# Mutating a nanobody against a Thioclava adenine methylase

A glutamate projects from a helix of the target, one turn from an isoleucine, placing a negative charge beside a hydrophobic patch. The target is a putative restriction-modification system adenine methylase from Thioclava, possibly just one domain of it.

Target sequence: MSNNAPTRYYTINQVAEMFGVTRATIDRWHRDRPDFPRKVSLGMNCARFRVADIENWIARVEGERLGV

Starting nanobody: QVQLQESGGGLVQTGGSLRLSCKASGRTSSILVVAWSRQAPGKQREFVASITWSGGATYYSGSVKGRFTVSRDNAKETVYLQMNDLKPEDSAVYYCAAKDRNRFASGRNDYDYWGRGTQVTVSS

A model of the two together, with the target as the first chain:
């Protein structure tokens, strides 16, 4: 029987910092790239990204870019 | 800058196992993701597996999923590729490569740093 860890979140600014880009760039990727992770509302106009979604996206996107 | 050095390649029989290592040095805090790729003679280089440097998320090509496991030891600044149930078609030079987080942006992207490769040969 496995134990589930609590869901962890990045703020939008934390994701921007991770990629060395602006928050506006993250908003643009969220709007324009259907495969980019979806924001999760934590209520009270508080939107975040799941850590796991961002991490999995990074791993997959780099694999698909070099899969040529 | 980042330097990558692979080790652990060799000759192994079909069904056997090998573990490859990729030691990173230099400005390793800039690494976003490390990947393993491979190239057999006369073939295009192909993606094998990737792991994110900080979070440890993994992704595998379909040809190796279920047989290979990528992992990391950040204290040793090393990424591993455990290869089980090896087949002759897995024979190739295996490279590790890393993406610098400051160069992740879209466009024509390749990995920023590459090792020299390590040969894996799987005999019948």
């Amino acid at each position: 029987m496995s134990n589930n860890a609590p869901t962890r979140y990045y703020t939008i600014n934390q994701v921007a910092e991770m990629f060395g880009v602006t928050r506006a760039t993250i908003d643009r990727w969220h709007r324009d790239r259907p495969d980019f992770p979806r924001k999760v509302s934590l209520g009270m106009n508080c939107a975040r990204f799941r850590v796991a979604d961002i991490e999995n996206w990074i791993a997959r996107v780099e694999g698909e870019r070099l899969g040529v | 800058q980042v330097q990558l050095q692979e080790s652990g390649g060799g000759l192994v029989q079909t069904g056997g196992s090998l573990r490859l290592s990729c030691k990173a040095s230099g400005r390793t805090s800039s690494i976003l993701v490390v990947a393993w790729s491979r190239q057999a003679p006369g073939k295009q280089r192909e993606f094998v597996a990737s792991i994110t440097w900080s979070g440890g998320a993994t992704y595998y090509s379909g040809s190796v999923k279920g047989r290979f496991t990528v992992s990391r030891d950040n204290a040793k600044e090393t990424v591993y590729l455990q290869m089980n149930d090896l087949k002759p078609e897995d024979s190739a030079v295996y490279y590790c490569a890393a993406k610098d987080r400051n160069r992740f942006a879209s466009g024509r992207n390749d990995y920023d740093y590459w090792g020299r490769g390590t040969q894996v040969t799987v005999s019948s």

All structures and binding changes here were computed, not measured. Numbering runs sequentially along each chain, and all mutations belong to the binder.

Initially, the binder's CDR1 loop lay against target Phe19, Ile58 and Glu62, CDR2 covered the helix from target Glu55 to Arg60, and CDR3 reached target Arg65 and Leu66, among others. Each variant was made from, and compared with, the working design, meaning the best so far.

## Ser30Asp

Ser30, in CDR1, had no consistent target contact. With aspartate in place, the binder was predicted to match the working design, which stayed unchanged. Asp30 found no partner either, probably lying too far away to matter.

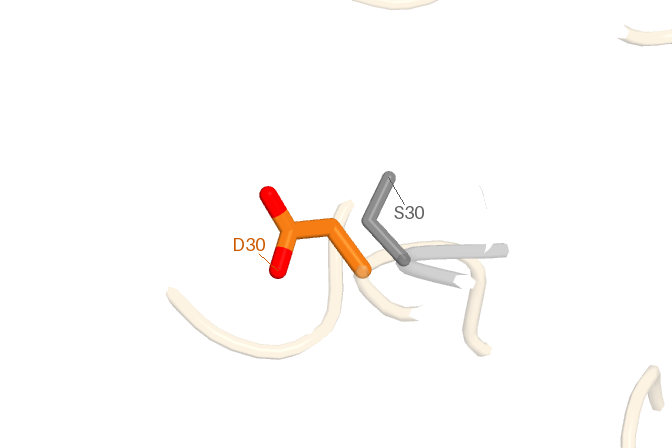
Ser30Asp, with the old side chain gray and the new orange; target residues, blue elsewhere, are too distant to appear. Here and below, any dashes link polar atoms that lie close in one sampled model; some don't hold up in repeat predictions, and the text doesn't count them.

## Leu32Ile and Ala57His

Leu32 in CDR1 rested against target Phe19 and Ile58, and Ala57 in CDR2 against target Glu55 and Asn56. The variant engaged the modelled target less strongly and was dropped. It could not be placed reliably, so no contacts explain the loss.

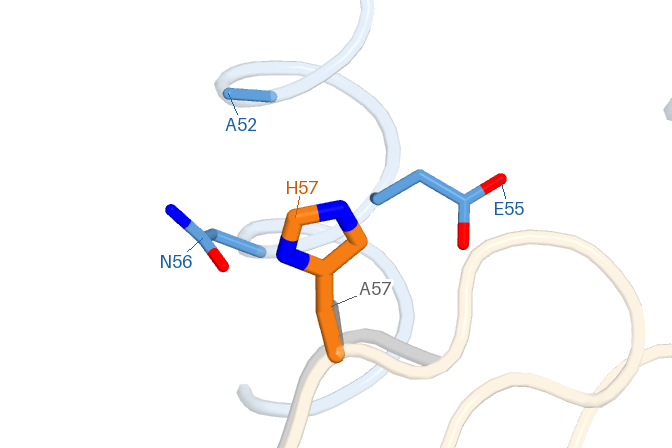
Ala57His with target Ala52, Glu55 and Asn56.

## Thr52Arg and Ala57Glu

Thr52 in CDR2 hydrogen-bonded to target Glu55 and touched target Ile58 and Ala59, while Ala57 bordered the same glutamate. Predicted association deteriorated sharply, and the pair was discarded. No dependable binding position emerged. Arginine may have been too long, or the new glutamate repelled by the target's.

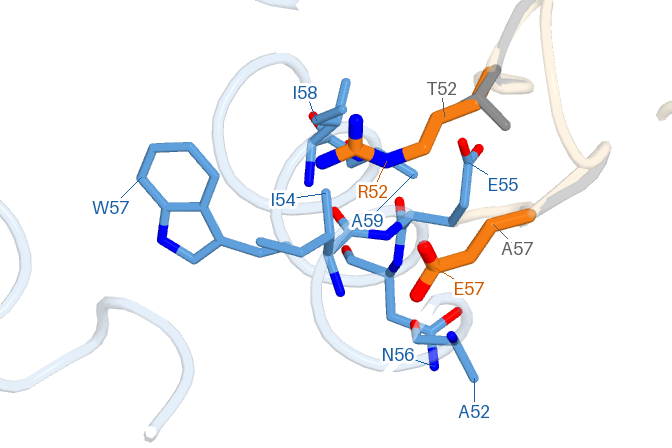
Thr52Arg and Ala57Glu with target Glu55, Asn56, Ile58 and Ala59.

## Gly56His

Gly56 in CDR2 only grazed target Glu55. With histidine in place, the binder was predicted to outbind the working design, and the mutation was carried forward. His56 lay against target Val51 and Glu55, plausibly covering surface that glycine, lacking a side chain, left open. Elsewhere, binder Arg101 gained a hydrogen bond to the target Met18 backbone, and the binder Arg108 backbone gained one to target Arg65.

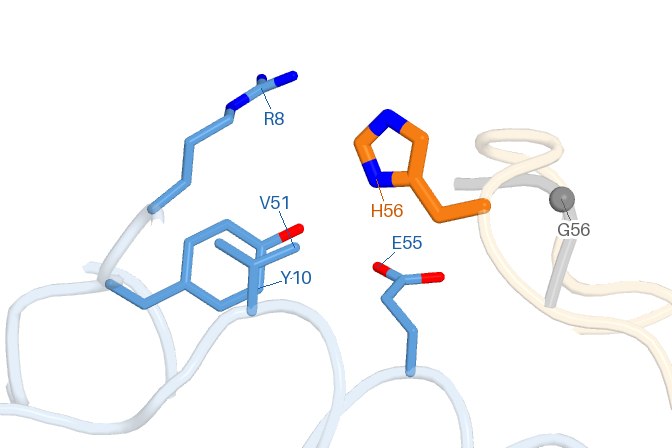
Gly56His with target Arg8, Tyr10, Val51 and Glu55.

## Tyr111Phe

Tyr111 in CDR3 leaned on target Glu62 and Leu66 and hydrogen-bonded to that glutamate's backbone. The variant engaged the modelled target about as strongly as the working design did, so tyrosine stayed. Phe111 kept the packing without the bond, and binder Arg101 lost its bond to target Met18, suggesting that neither bond contributed much.

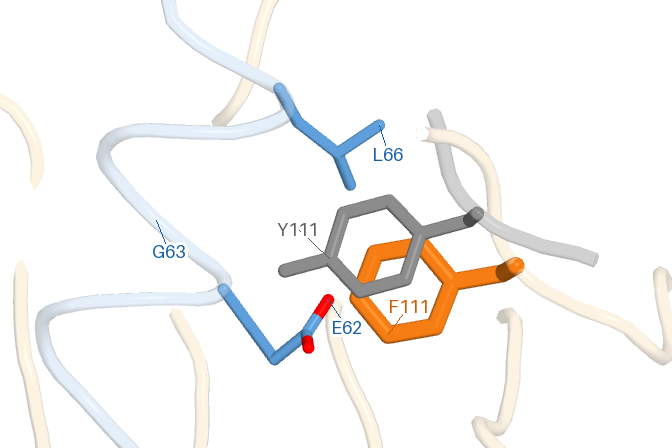
Tyr111Phe with target Glu62, Gly63 and Leu66.

## Ala98Arg and Asn109Ser

In CDR3, Ala98 had no regular partner, while Asn109 hydrogen-bonded to target Arg65. Predicted association improved, and both mutations joined the working design.

Arg98 merely brushed target Leu66, and Ser109 made no lasting contact. However, the binder shifted, bringing its Ala35, Ser37 and Phe47 against target Leu66, Gly67 and Glu64, respectively. Binder Phe104 left target Phe19 and Trp29, and binder Arg101 lost its bond to target Met18. Packing at the helix end may have outweighed those losses, though neither mutation can be credited alone.

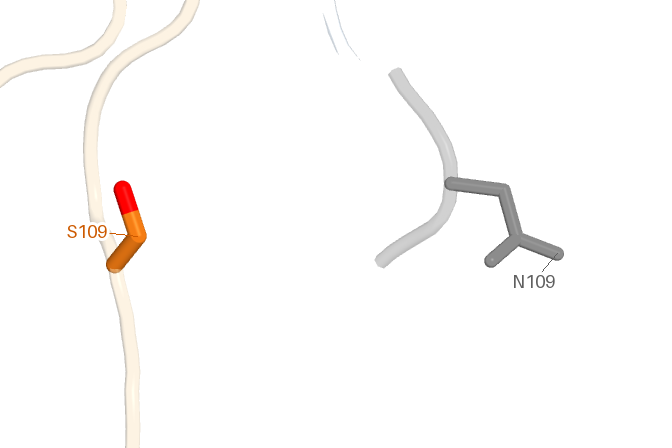
Asn109Ser, with no target residue near enough to draw.

## Val33Thr and Arg103Ile

Val33 in CDR1 sat against target Ile58 and Glu62, and Arg103 in CDR3 skimmed target Gly20. With both replaced, the binder was predicted to fall far below the working design, which was retained. Its placement was uncertain. Threonine resembles valine in shape, so a hydroxyl beside target Ile58 is one possible cause.

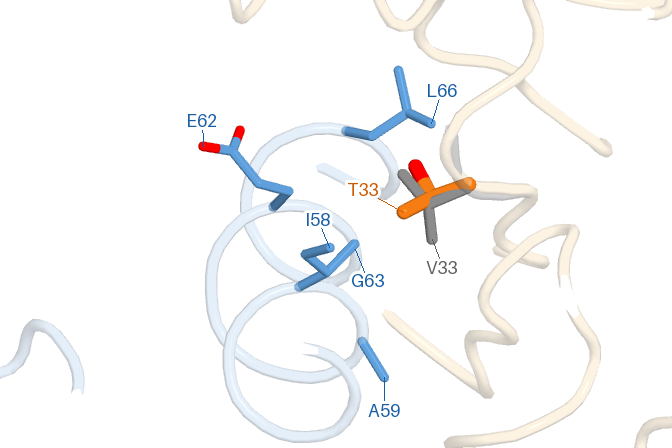
Val33Thr with target Ile58, Ala59 and Glu62.

## Val33Glu and Ala35Tyr

Val33 touched target Ile58 and Glu62, and its CDR1 neighbor Ala35 touched target Gly63 and Leu66. The variant engaged the modelled target far less strongly and was dropped. No trustworthy arrangement emerged. Glu33 may have repelled target Glu62, or tyrosine may have crowded the helix.

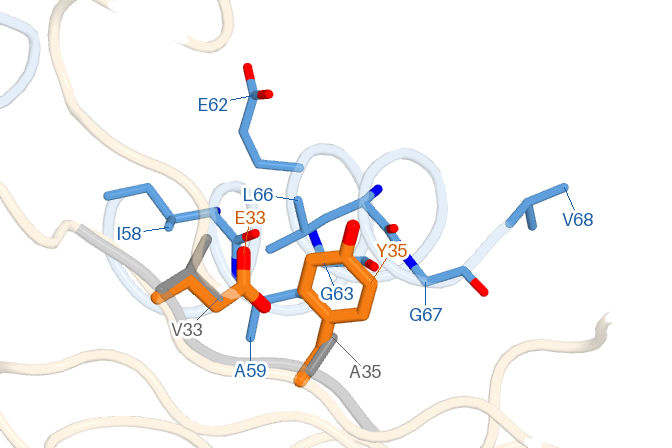
Val33Glu and Ala35Tyr with target Ile58, Glu62, Gly63 and Leu66.

## Ser50Ala and Gly107Phe

Ser50 in CDR2 hydrogen-bonded to the target Ala59 backbone, while Gly107 in CDR3 had no stable contact. Predicted association deteriorated, and neither mutation was kept. Ala50 only grazed target Ala59, Phe107 brushed target Trp29 and Arg33, and binder Leu32 reached target Met18. These contacts perhaps failed to repay the lost bond.

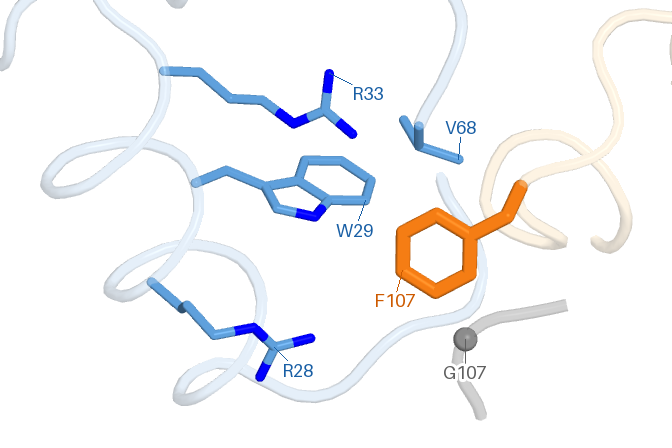
Gly107Phe with target Arg28, Trp29, Arg33 and Val68.

## Leu32Asn and Thr52Ser

Leu32 covered target Phe19 and Ile58, and Thr52 bonded to target Glu55. With both mutations, the binder was predicted to underperform greatly and was set aside. Its contacts were unresolved, but both changes remove nonpolar surface that had probably helped bury target Ile58.

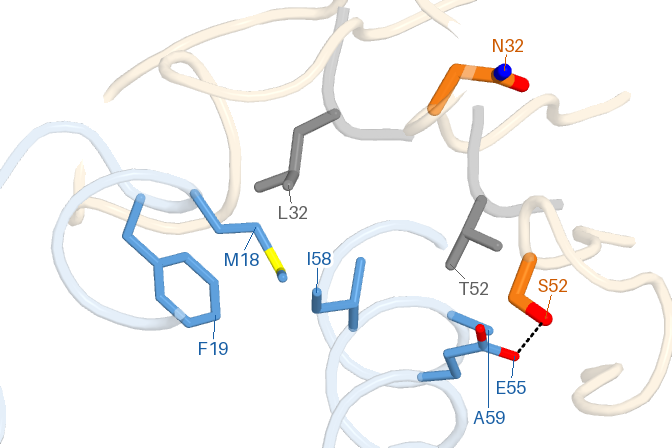
Leu32Asn and Thr52Ser with target Phe19, Glu55 and Ile58.

## Leu32Tyr and Ala57Phe

Leu32 lay on target Phe19 and Ile58, and Ala57 on target Glu55 and Asn56. The variant engaged the modelled target much more weakly and was discarded.

Phe57 added target Ala52 to alanine's contacts, but Tyr32 held no partner. The binder moved, its Trp53 meeting target Glu55 and Ile58 and its Phe47 trading target Glu64 for Leu66. Binder Val33 and Ser37 lost target Ile58 and Gly67, respectively. The larger rings may have forced a poorer fit despite the new contacts.

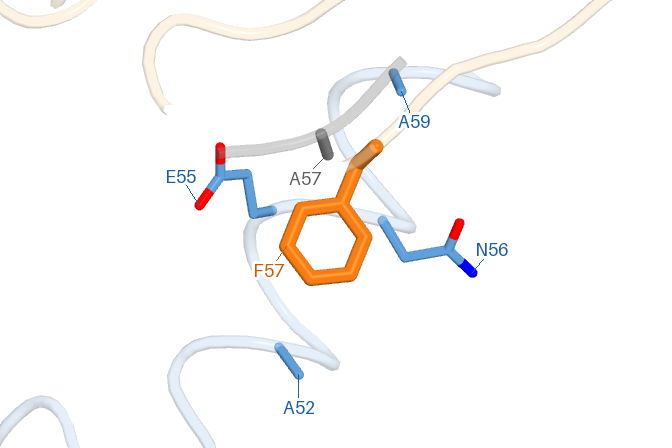
Ala57Phe with target Ala52, Glu55, Asn56 and Ala59.

## Ala57Ser and Arg98Ala

Ala57 touched target Glu55 and Asn56, and Arg98, here returned to alanine, grazed target Leu66. Predicted association deteriorated greatly, so the working design stood. With no reliable placement, the cause remained unclear, although Arg98 may matter more than its light contact suggested.

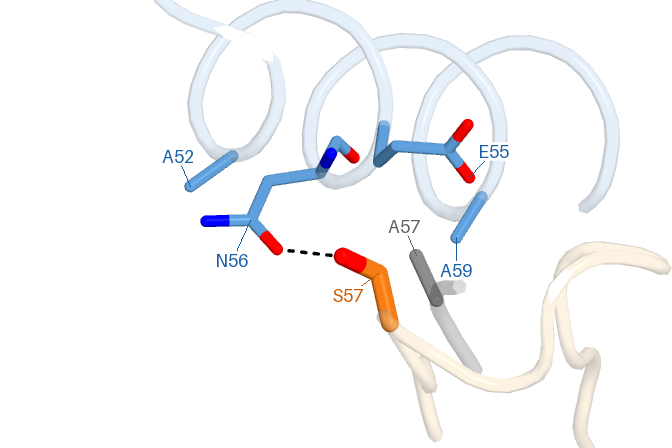
Ala57Ser with target Ala52, Glu55, Asn56 and Ala59.

## Val33Ser and Thr52Ile

Val33 and Thr52 both touched target Ile58, and Thr52 bonded to target Glu55. With this pair, the binder was predicted to trail far behind and was dropped. Its position was uncertain. Serine offers less hydrophobic surface and isoleucine has no hydroxyl, and either loss could have been responsible.

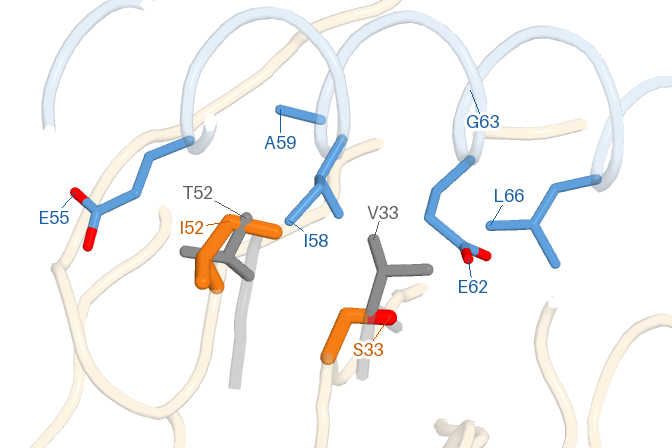
Val33Ser and Thr52Ile with target Glu55, Ile58 and Glu62.

## Arg98Leu and Arg101Gly

In CDR3, Arg98 brushed target Leu66, while Arg101 now bonded to the target Glu17 backbone and leaned on target Phe19. The variant engaged the modelled target far less strongly and was not kept. No dependable complex emerged. Losing Arg101's contacts, or positive charge near an acidic surface, might explain this.

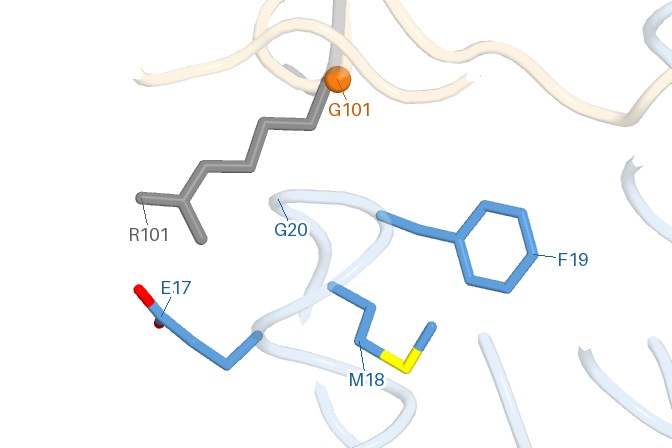
Arg101Gly with target Glu17, Met18, Phe19 and Gly20.

## Thr58Ile

Binder Thr58, in CDR2, scarcely reached target Ala59. With isoleucine, predicted association roughly held, and threonine stayed. The new contact was equally faint, suggesting a peripheral side chain.

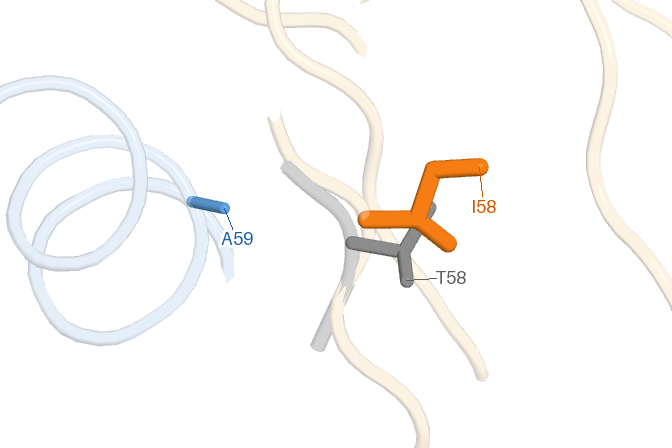
Thr58Ile with target Ala59.

## Val33Phe

Val33 nestled against target Ile58 and Glu62. With phenylalanine in place, the binder was predicted to underperform by a wide margin, so valine stayed. Phe33 kept those contacts and added target Gly63 and Leu66. However, binder Ser37, His56 and Lys99 lost target Gly67, Glu55 and Glu62, respectively. The ring probably acted as a wedge, gaining contact locally while loosening the surrounding interface.

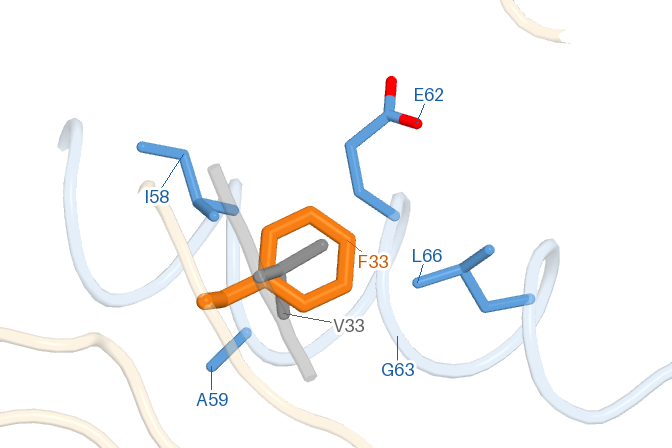
Val33Phe with target Ile58, Glu62, Gly63 and Leu66.

## Thr52Leu and Gly107Leu

Thr52 bonded to target Glu55, while Gly107 had no regular partner. The variant engaged the modelled target much less strongly and was discarded. It could not be positioned reliably. Leucine's inability to replace threonine's hydrogen bond is a plausible contributor.

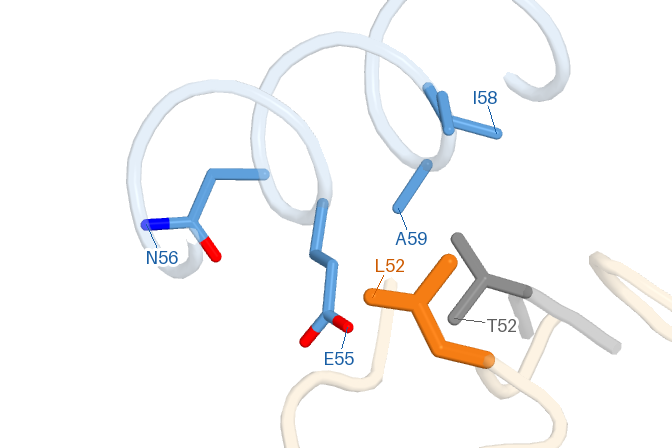
Thr52Leu with target Glu55, Asn56, Ile58 and Ala59.

## Ser54Asp and Tyr59Phe

In CDR2, Ser54 hydrogen-bonded to target Glu55, and Tyr59 lay across target Ala59, Arg60 and Glu64. Predicted association deteriorated sharply, and both mutations were dropped. The new contacts were uncertain. Aspartate may have repelled target Glu55, though the missing tyrosine hydroxyl could also have mattered.

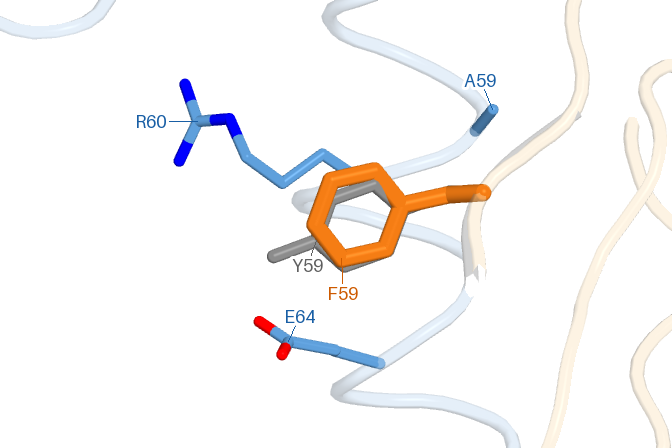
Tyr59Phe with target Ala59, Arg60 and Glu64.

## Asn102Gly and Phe104Leu

In CDR3, Asn102 shared a backbone-to-backbone hydrogen bond with target Phe19, while Phe104 no longer had a consistent contact. With both mutations, the binder was predicted to outbind the working design and replaced it.

Gly102 lightly touched target residues Glu17 through Gly20, and Leu104 settled against the target loop at Gly20, Val21 and Thr22. Binder Leu32 gained target Met18, and binder Asp112 formed a salt bridge with target Arg65. Glycine's flexibility may have let leucine reach the loop, but their effects were not separated.

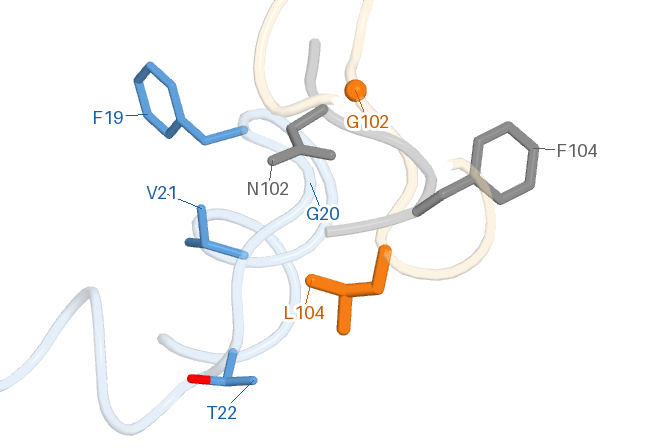
Asn102Gly and Phe104Leu with target Phe19, Gly20, Val21 and Thr22.

## The final design and what the predictions favor

The best design carried Gly56His, Ala98Arg, Asn102Gly, Phe104Leu and Asn109Ser. Its predicted binding was far better than the starting nanobody's, with moderate confidence in the modelled interface.

Final sequence: QVQLQESGGGLVQTGGSLRLSCKASGRTSSILVVAWSRQAPGKQREFVASITWSGHATYYSGSVKGRFTVSRDNAKETVYLQMNDLKPEDSAVYYCARKDRGRLASGRSDYDYWGRGTQVTVSS

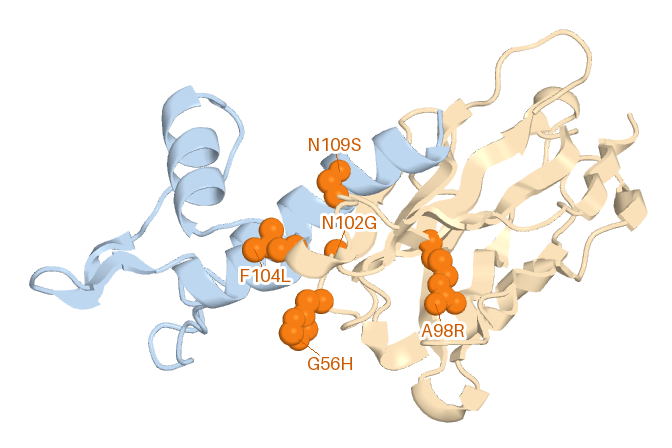
The final complex, target pale blue and binder pale orange, with side chains that differ from the start as orange spheres.

Around target Glu55, the predictions favor small hydroxyl donors at binder positions 52 and 54, with histidine at 56 and alanine at 57. Only histidine's benefit was isolated. Further along the helix, they favor keeping binder Ser50, bonded to the target Ala59 backbone, and binder Tyr59, which ended up bonded to target Glu64.

Over target Phe19 and Ile58, they favor the aliphatic binder residues Leu32 and Val33. Near target Leu66, the preferred arrangement used small binder residues, Ala35, Ser37 and Ala97, alongside Phe47, Lys99 and Trp114. In CDR3, it retained Arg98 and Arg101, placed Gly102 and Leu104 by the target loop, and paired Asp112 with target Arg65.

The predictions argue against acids facing target Glu55 or Glu62, polar or aromatic replacements at binder positions 32 and 33, and replacing binder Thr52 or Ala57. Most of those warnings rest on paired mutations. The clearest is against bulk at binder position 33, where phenylalanine alone touched more of the target yet greatly weakened predicted binding.